Substitutions in a nanobody designed against an ANR family transcriptional regulator

Target, the ANR family transcriptional regulator from Budvicia aquatica: MMSQRVLTWSGSNYSELARVAAEKERAHDWVEAITQWEQAAYMAKFPENRAWATARAEACRHRCAQTRRGLT

Starting nanobody (numbered sequentially along the chain, as is the target): QVQLVESGGGLVQAGGSLRLSCAASGFLTSDAVMHWYRQAPGKEREWVAAILRSIGTTHYADSVKGRFTISRDNAKNTVYLQMNSLKPEDTAVYYCNVRDFDYSVGPKSYWGQGTQVTVSA

The two are predicted to dock like this:
């Protein structure tokens, strides 16, 4: 297997990625939620889904930053 | 239970402007995303714009970029759509939609009744 053979995301669609992202967000797993929302946005075929998933990732980033400041 | 009421629709000549408002009542989290959609006669509903309530980032459909501006006033629980350089193809019923995120059940969606915008040639 070549070193540049990337992981194939071929089995996932927007709905599956968004469902997983929402589960991570509900659990306050901000880093995984951001990752999954951004992957959902990348796979989105409809612009409203892309905008939604992008906005969720932004909200998770905002919450993550608040948590770090509150811990300090 | 969130209720949304749109206003500001009307008849305007091509090249003109209108400002739509959507007032929300009930509880919205700070991370709700407020949207505008539109539906022309005989066409499917089309997403127009979105704003993240908490930090104010905006997203637009390609067909309206540069002409429409979405904004919000969190103190009034209201979202606005400023529509400039209107074209006859912008004629539609405009709907406010709010997608909130409920940590117990995930995303939730609420729709307004719509307001008619008619752009004459």
């Amino acid at each position: 297997m070549m070193s540049q053979r990337v992981l194939t995301w071929s089995g996932s669609n927007y709905s599956e990625l968004a469902r997983v992202a929402a589960e991570k967000e509900r659990a306050h797993d901000w880093v995984e939620a951001i990752t999954q929302w951004e992957q959902a946005a990348y796979m989105a075929k409809f612009p409203e889904n892309r905008a939604w998933a992008t906005a969720r990732a932004e909200a998770c980033r905002h919450r993550c930053a608040q948590t770090r400041r509150g811990l300090t | 239970q969130v209720q949304l009421v749109e206003s500001g629709g009307g008849l305007v000549q091509a090249g003109g402007s209108l400002r739509l408002s959507c007032a929300a009542s009930g509880f919205l989290t700070s991370d709700a995303v407020m949207h505008w959609y539109r539906q022309a006669p005989g066409k499917e509903r089309e997403w127009v714009a979105a704003i993240l309530r908490s930090i104010g980032t905006t997203h637009y459909a390609d067909s309206v970029k540069g002409r429409f501006t979405i904004s919000r006033d969190n103190a009034k629980n209201t979202v606005y759509l400023q529509m400039n350089s209107l074209k006859p193809e912008d004629t539609a019923v405009y709907y406010c939609n709010v997608r909130d995120f409920d940590y117990s059940v995930g995303p939730k969606s609420y729709w307004g009744q719509g307001t008619q915008v008619t752009v004459s040639a």

All structures and effects described here were predicted by computation and evaluated at the binding interface; none was measured.

1. The first mutant was D31Y/R99F. In the starting nanobody, D31 of CDR1 formed a salt bridge with target R63, a backbone hydrogen bond with target R56 and a contact with target A59, while R99 of CDR3 lay against target W52. The predicted effect was strongly negative, and the mutant could not be placed reliably on the target. Losing a charge pair or an arginine–tryptophan contact could each explain this.

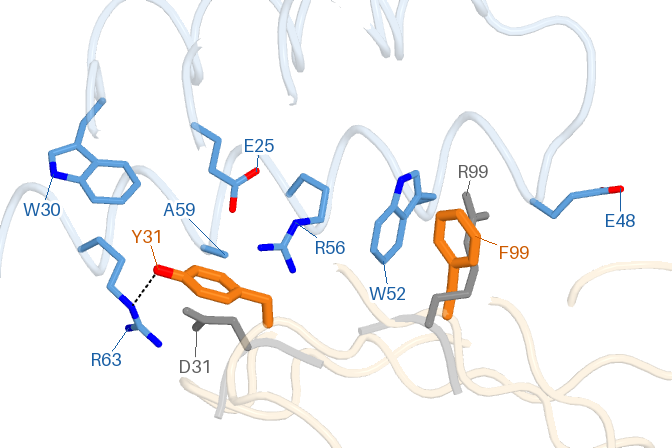
D31Y/R99F near target W52, R56, A59 and R63, with old side chains in gray, new ones in orange and target residues in blue. Throughout, dashed lines are the polar contacts of just the one model drawn; only those that persist from model to model count as bonds in the text.

2. L52P/D100S/D102N was also made from the starting design. L52 of CDR2 rested on helical target residues A55, E58 and A59, while D100 and D102 of CDR3 only grazed target W52 and R26, respectively. The combination was computed to be highly unfavorable, with no dependable binding mode. Proline may have removed the leucine's packing and distorted CDR2, although it was not tested alone.

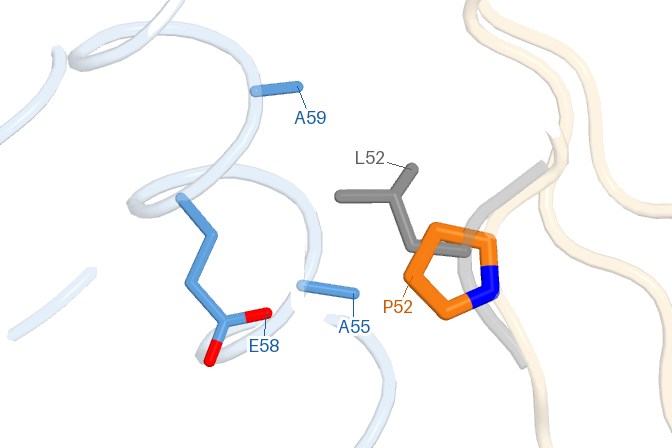
L52P, superimposed on the earlier design's pose, beside target A55, E58 and A59.

3. Y103S/P107E altered two CDR3 residues. Y103 had packed against target H28 and W30 and hydrogen-bonded through its backbone to target R26; P107 had touched target W52. The predicted effect was positive, and this mutant became the best design so far. S103 only brushed target R26 and H28, while E107 kept the contact with target W52. The tyrosine's packing thus appeared dispensable, but the contacts did not explain the gain.

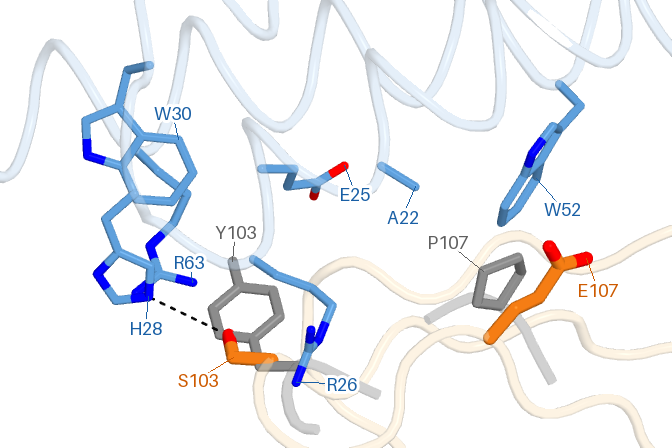
Y103S/P107E with target R26, H28, W30 and W52.

4. F101I replaced a CDR3 phenylalanine that lay against target A22, E25, R26 and R56. The substitution was computed to be favorable and was carried forward. I101 retained target A22, E25 and R56, left R26 and reached W37. A compact, branched hydrophobic side chain probably fitted among these residues better than a flat ring.

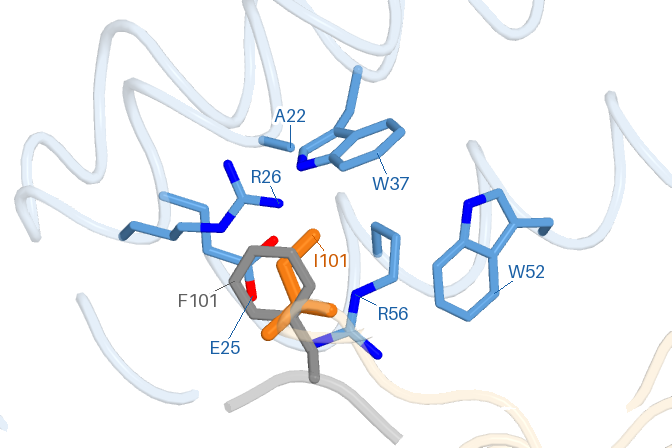
F101I among target A22, E25, R26, W37 and R56.

5. V33G/R99N/D100G changed binder residues around target W52, which V33 of CDR1 and R99 packed against and D100 lightly touched. Relative to the best design so far, the predicted effect was strongly negative. No reliable complex emerged. The shorter side chains probably left the tryptophan uncovered, and the glycines may have loosened the loops.

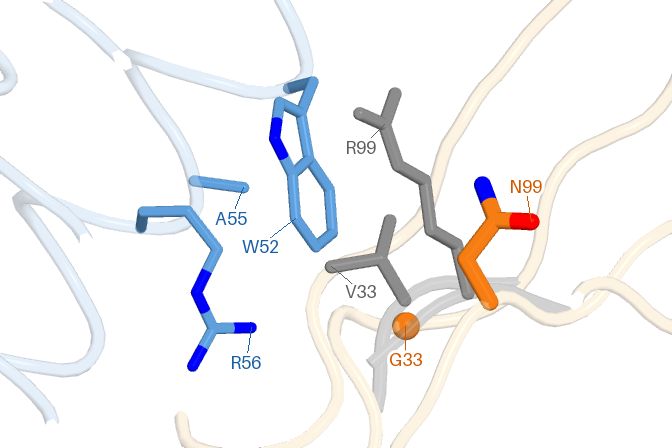
V33G and R99N, overlaid on the earlier design's pose, near target W52, A55 and R56.

6. In L52M/R99F, the original leucine contacted target E58 and A59, and the arginine contacted target W52. This pair was computed to be very unfavorable, leaving the binding mode uncertain. R99F was shared with mutant 1, which suggested that an aromatic ring could not stand in for arginine's long, cationic side chain, though the methionine may also have contributed.

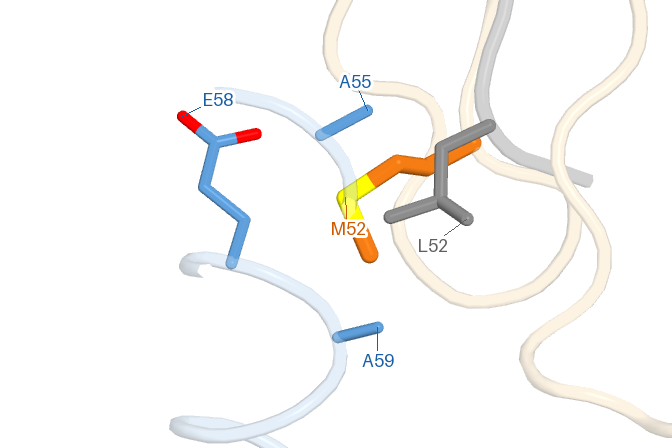
L52M beside target A55, E58 and A59.

7. R99Y/I101K replaced the arginine on target W52 and the isoleucine lying against target A22, E25, W37 and R56. A large negative effect was predicted, and the nanobody had no well-defined position. Besides the loss of the arginine, placing a charged lysine in a partly nonpolar site beside target R56 was a plausible cause.

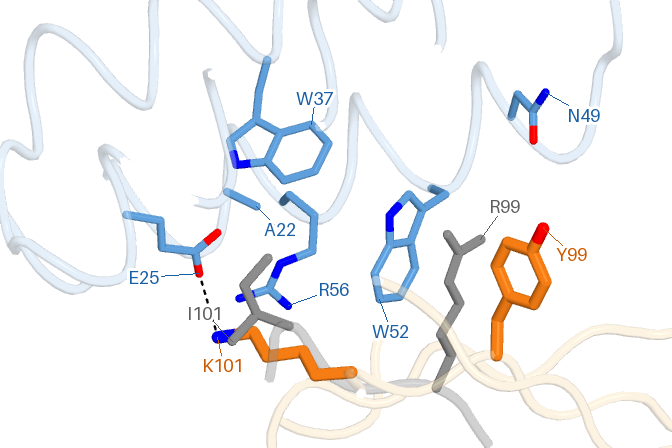
R99Y/I101K with target A22, E25, W37, W52 and R56.

8. D100Q/I101A changed the same isoleucine and its neighbor, which had only a glancing contact with target W52. The result was computed to be highly unfavorable. Q100 remained marginal, A101 kept just a faint contact with target R56, and binder S30 lost its hydrogen bond to target R63. Alanine was probably too small to fill the isoleucine's site, although the glutamine's share was not separated.

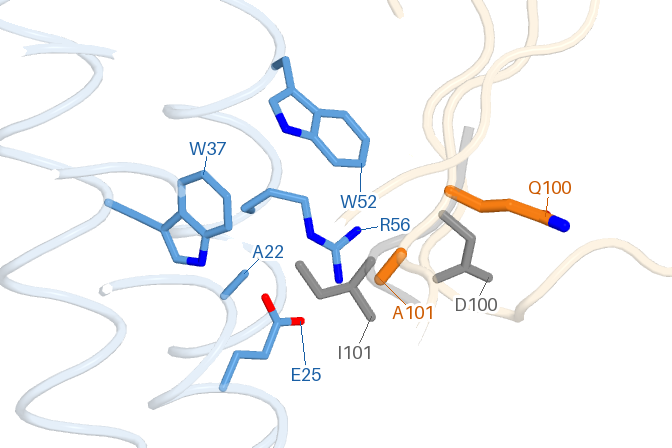
D100Q/I101A near target A22, E25, W37, W52 and R56.

9. T29F substituted a CDR1 residue that had no persistent contact with the target. The predicted effect was neutral, and the substitution was not kept. F29 made no lasting contact either, so its added hydrophobic surface apparently had nothing on the target to pack against.

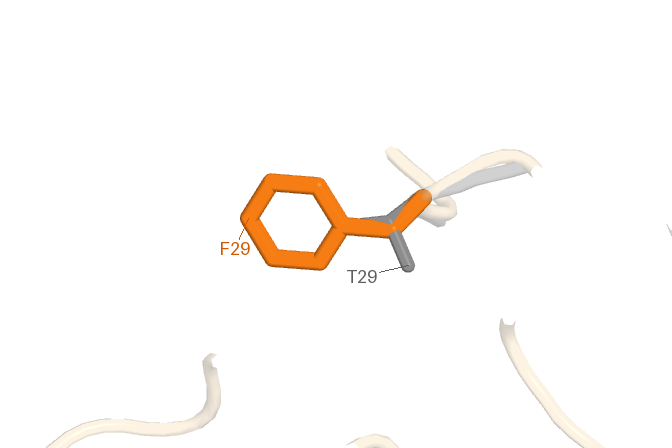
T29F, with no target residue close enough to be shown.

10. D31N/L52R/D100E altered the aspartate paired with target R63, the leucine on target E58 and A59, and the aspartate at the edge of target W52. The predicted effect was strongly negative, with no trustworthy placement. Asparagine could not maintain the salt bridge, and arginine may have been too long and polar for the leucine's site, despite the nearby target E58.

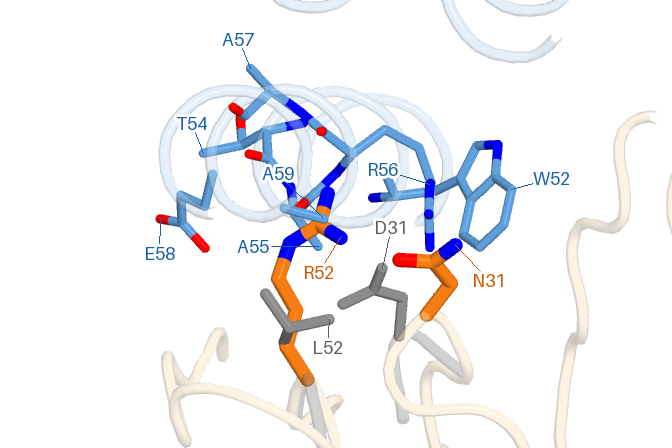
D31N and L52R, superimposed on the earlier design's pose, near target A55, R56, E58 and A59.

11. L52F/T57A/D100I again involved the leucine on target E58 and A59 and the aspartate skimming target W52, together with T57 of CDR2, which packed on and hydrogen-bonded to target E58. It was computed to be very unfavorable, and no convincing complex was obtained. Phenylalanine may have been too bulky against the target helix, but the other substitutions could not be excluded.

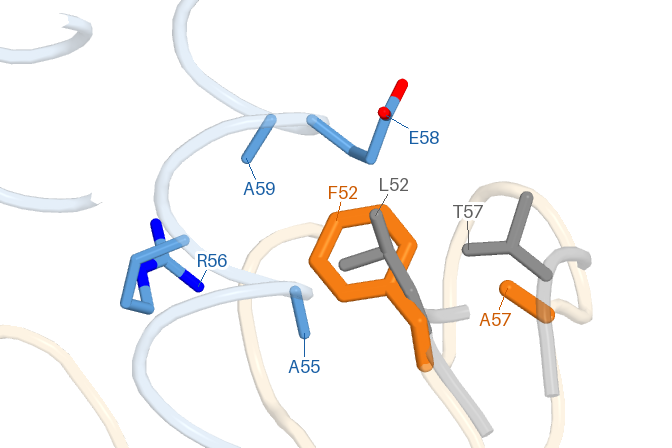
L52F and T57A facing target A55, E58 and A59.

12. T57I/D100A replaced the threonine bonded to target E58 and the aspartate bordering target W52. Essentially no change was predicted, and the best design so far was retained. I57 packed on target E58 without a hydrogen bond, A100 still grazed target W52, and the bond from binder S30 to target R63 disappeared. Neither hydrogen bond seemed essential, making T57A a less likely culprit in mutant 11.

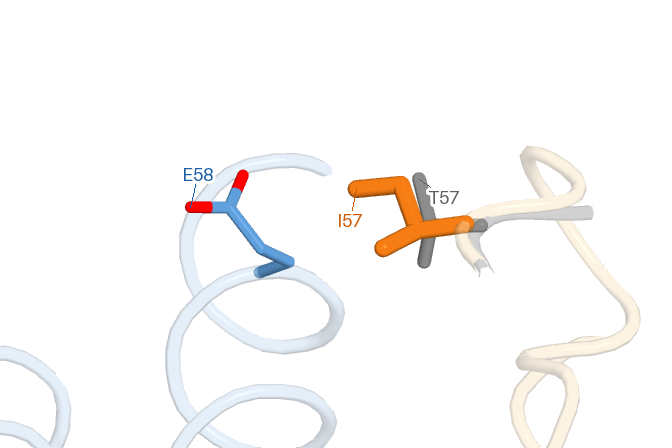
T57I next to target E58.

13. T57H changed only the threonine that contacted target E58. It was computed to be neutral and was not adopted. H57 preserved both the packing and the hydrogen bond, consistent with a position that tolerated quite different side chains.

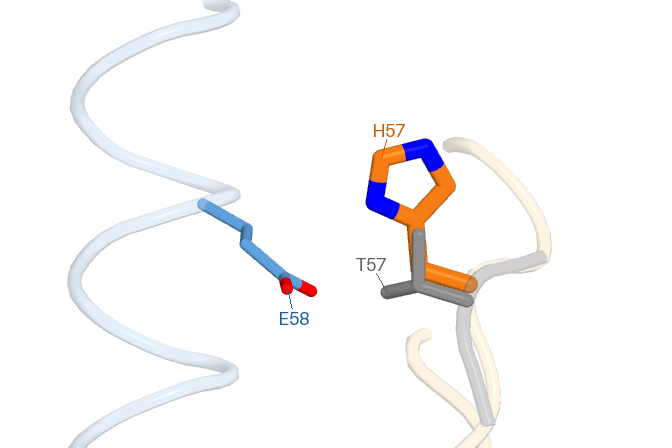
T57H next to target E58.

14. D31E/L52Y/I101N affected all three CDRs. D31 had contacted target R56, A59 and R63; L52, target E58 and A59; and I101, target A22, E25, W37 and R56. The predicted effect was strongly negative, and the mutant's position was unresolved. Glutamate kept the charge but lengthened its reach, tyrosine added bulk against the helix, and asparagine made a hydrophobic contact polar. Any of these could have been responsible.

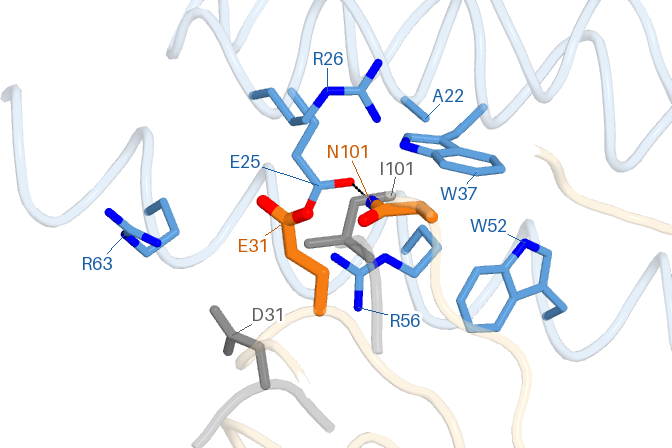
D31E and I101N with target A22, E25, W37, R56 and R63.

15. D100A/V105S/K108L lay entirely in CDR3. D100 lightly touched target W52, while V105 and K108 had no stable target contacts. The combination was computed to be favorable and became the best design so far. The new residues added no contacts themselves. However, binder D31 gained a salt bridge with target R56 while approaching the like-charged target E25, and binder S103 hydrogen-bonded to the backbone of target R26; binder S30 lost its bond to target R63. The benefit was probably indirect, through a shift in loop position, and could not be assigned to one substitution.

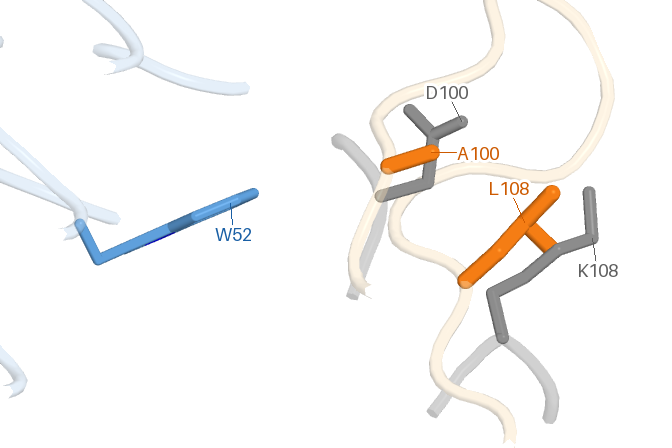
D100A and K108L, with target W52.

16. D31Y/I55K/S103Q was made from mutant 15. There, D31 formed salt bridges with target R56 and R63, I55 of CDR2 packed on target E58 and H62, and S103 hydrogen-bonded to target H28 and the R26 backbone. The predicted effect was strongly negative. Y31 kept its backbone bond to target R56, packed on target A59, H62 and R63 and hydrogen-bonded to target Q66, but the salt bridges were gone. K55 lost target H62, and Q103 kept the bond to target R26 but merely packed on H28. The new contacts apparently failed to offset these losses.

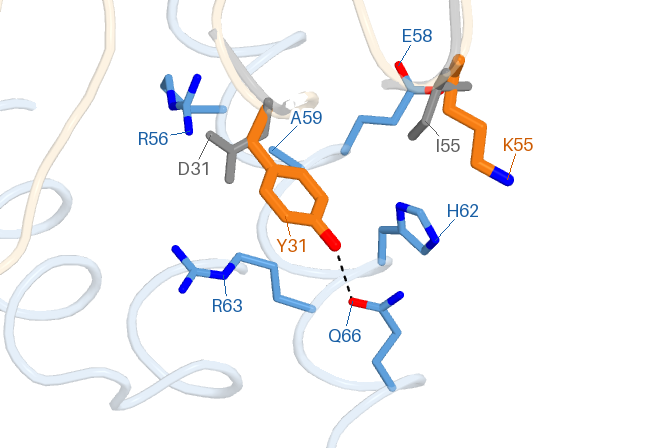
D31Y and I55K with target R56, E58, H62, R63 and Q66.

The best design overall was mutant 15, carrying D100A/F101I/Y103S/V105S/P107E/K108L. It was computed to be far more favorable than the starting nanobody, with a confidently predicted interface.

Final sequence: QVQLVESGGGLVQAGGSLRLSCAASGFLTSDAVMHWYRQAPGKEREWVAAILRSIGTTHYADSVKGRFTISRDNAKNTVYLQMNSLKPEDTAVYYCNVRAIDSSSGELSYWGQGTQVTVSA

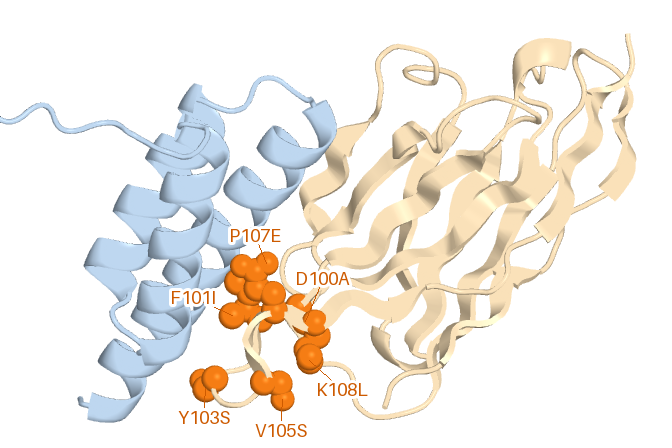
The final complex, with the target in pale blue, the binder in pale orange and side chains differing from the start as orange spheres.

On this largely helical target surface, the predictions favored a branched hydrophobic residue at binder position 101, the only site where a lone substitution helped; in the final model, I101 contacted target A22, E25, R26, W37, W52 and R56. They also favored keeping binder D31 to pair with target R56 and R63, V33 and R99 to cover target W52, and the aliphatic L52 and I55 along the target helix from A55 to H62. Binder S103 supplied hydrogen bonds to target R26 and H28. Binder W47 (on target P47, E48 and A51) and H59 (on target A51 and T54) completed the interface but were never varied.

Binder positions 29, 57 and 100 appeared tolerant of the changes seen in the neutral and favorable mutants. The predictions argued against small or polar residues at binder position 101 and against replacing binder D31, L52 or R99. Every mutant with such a change fared much worse, although each also carried other substitutions, so these preferences remain inferences.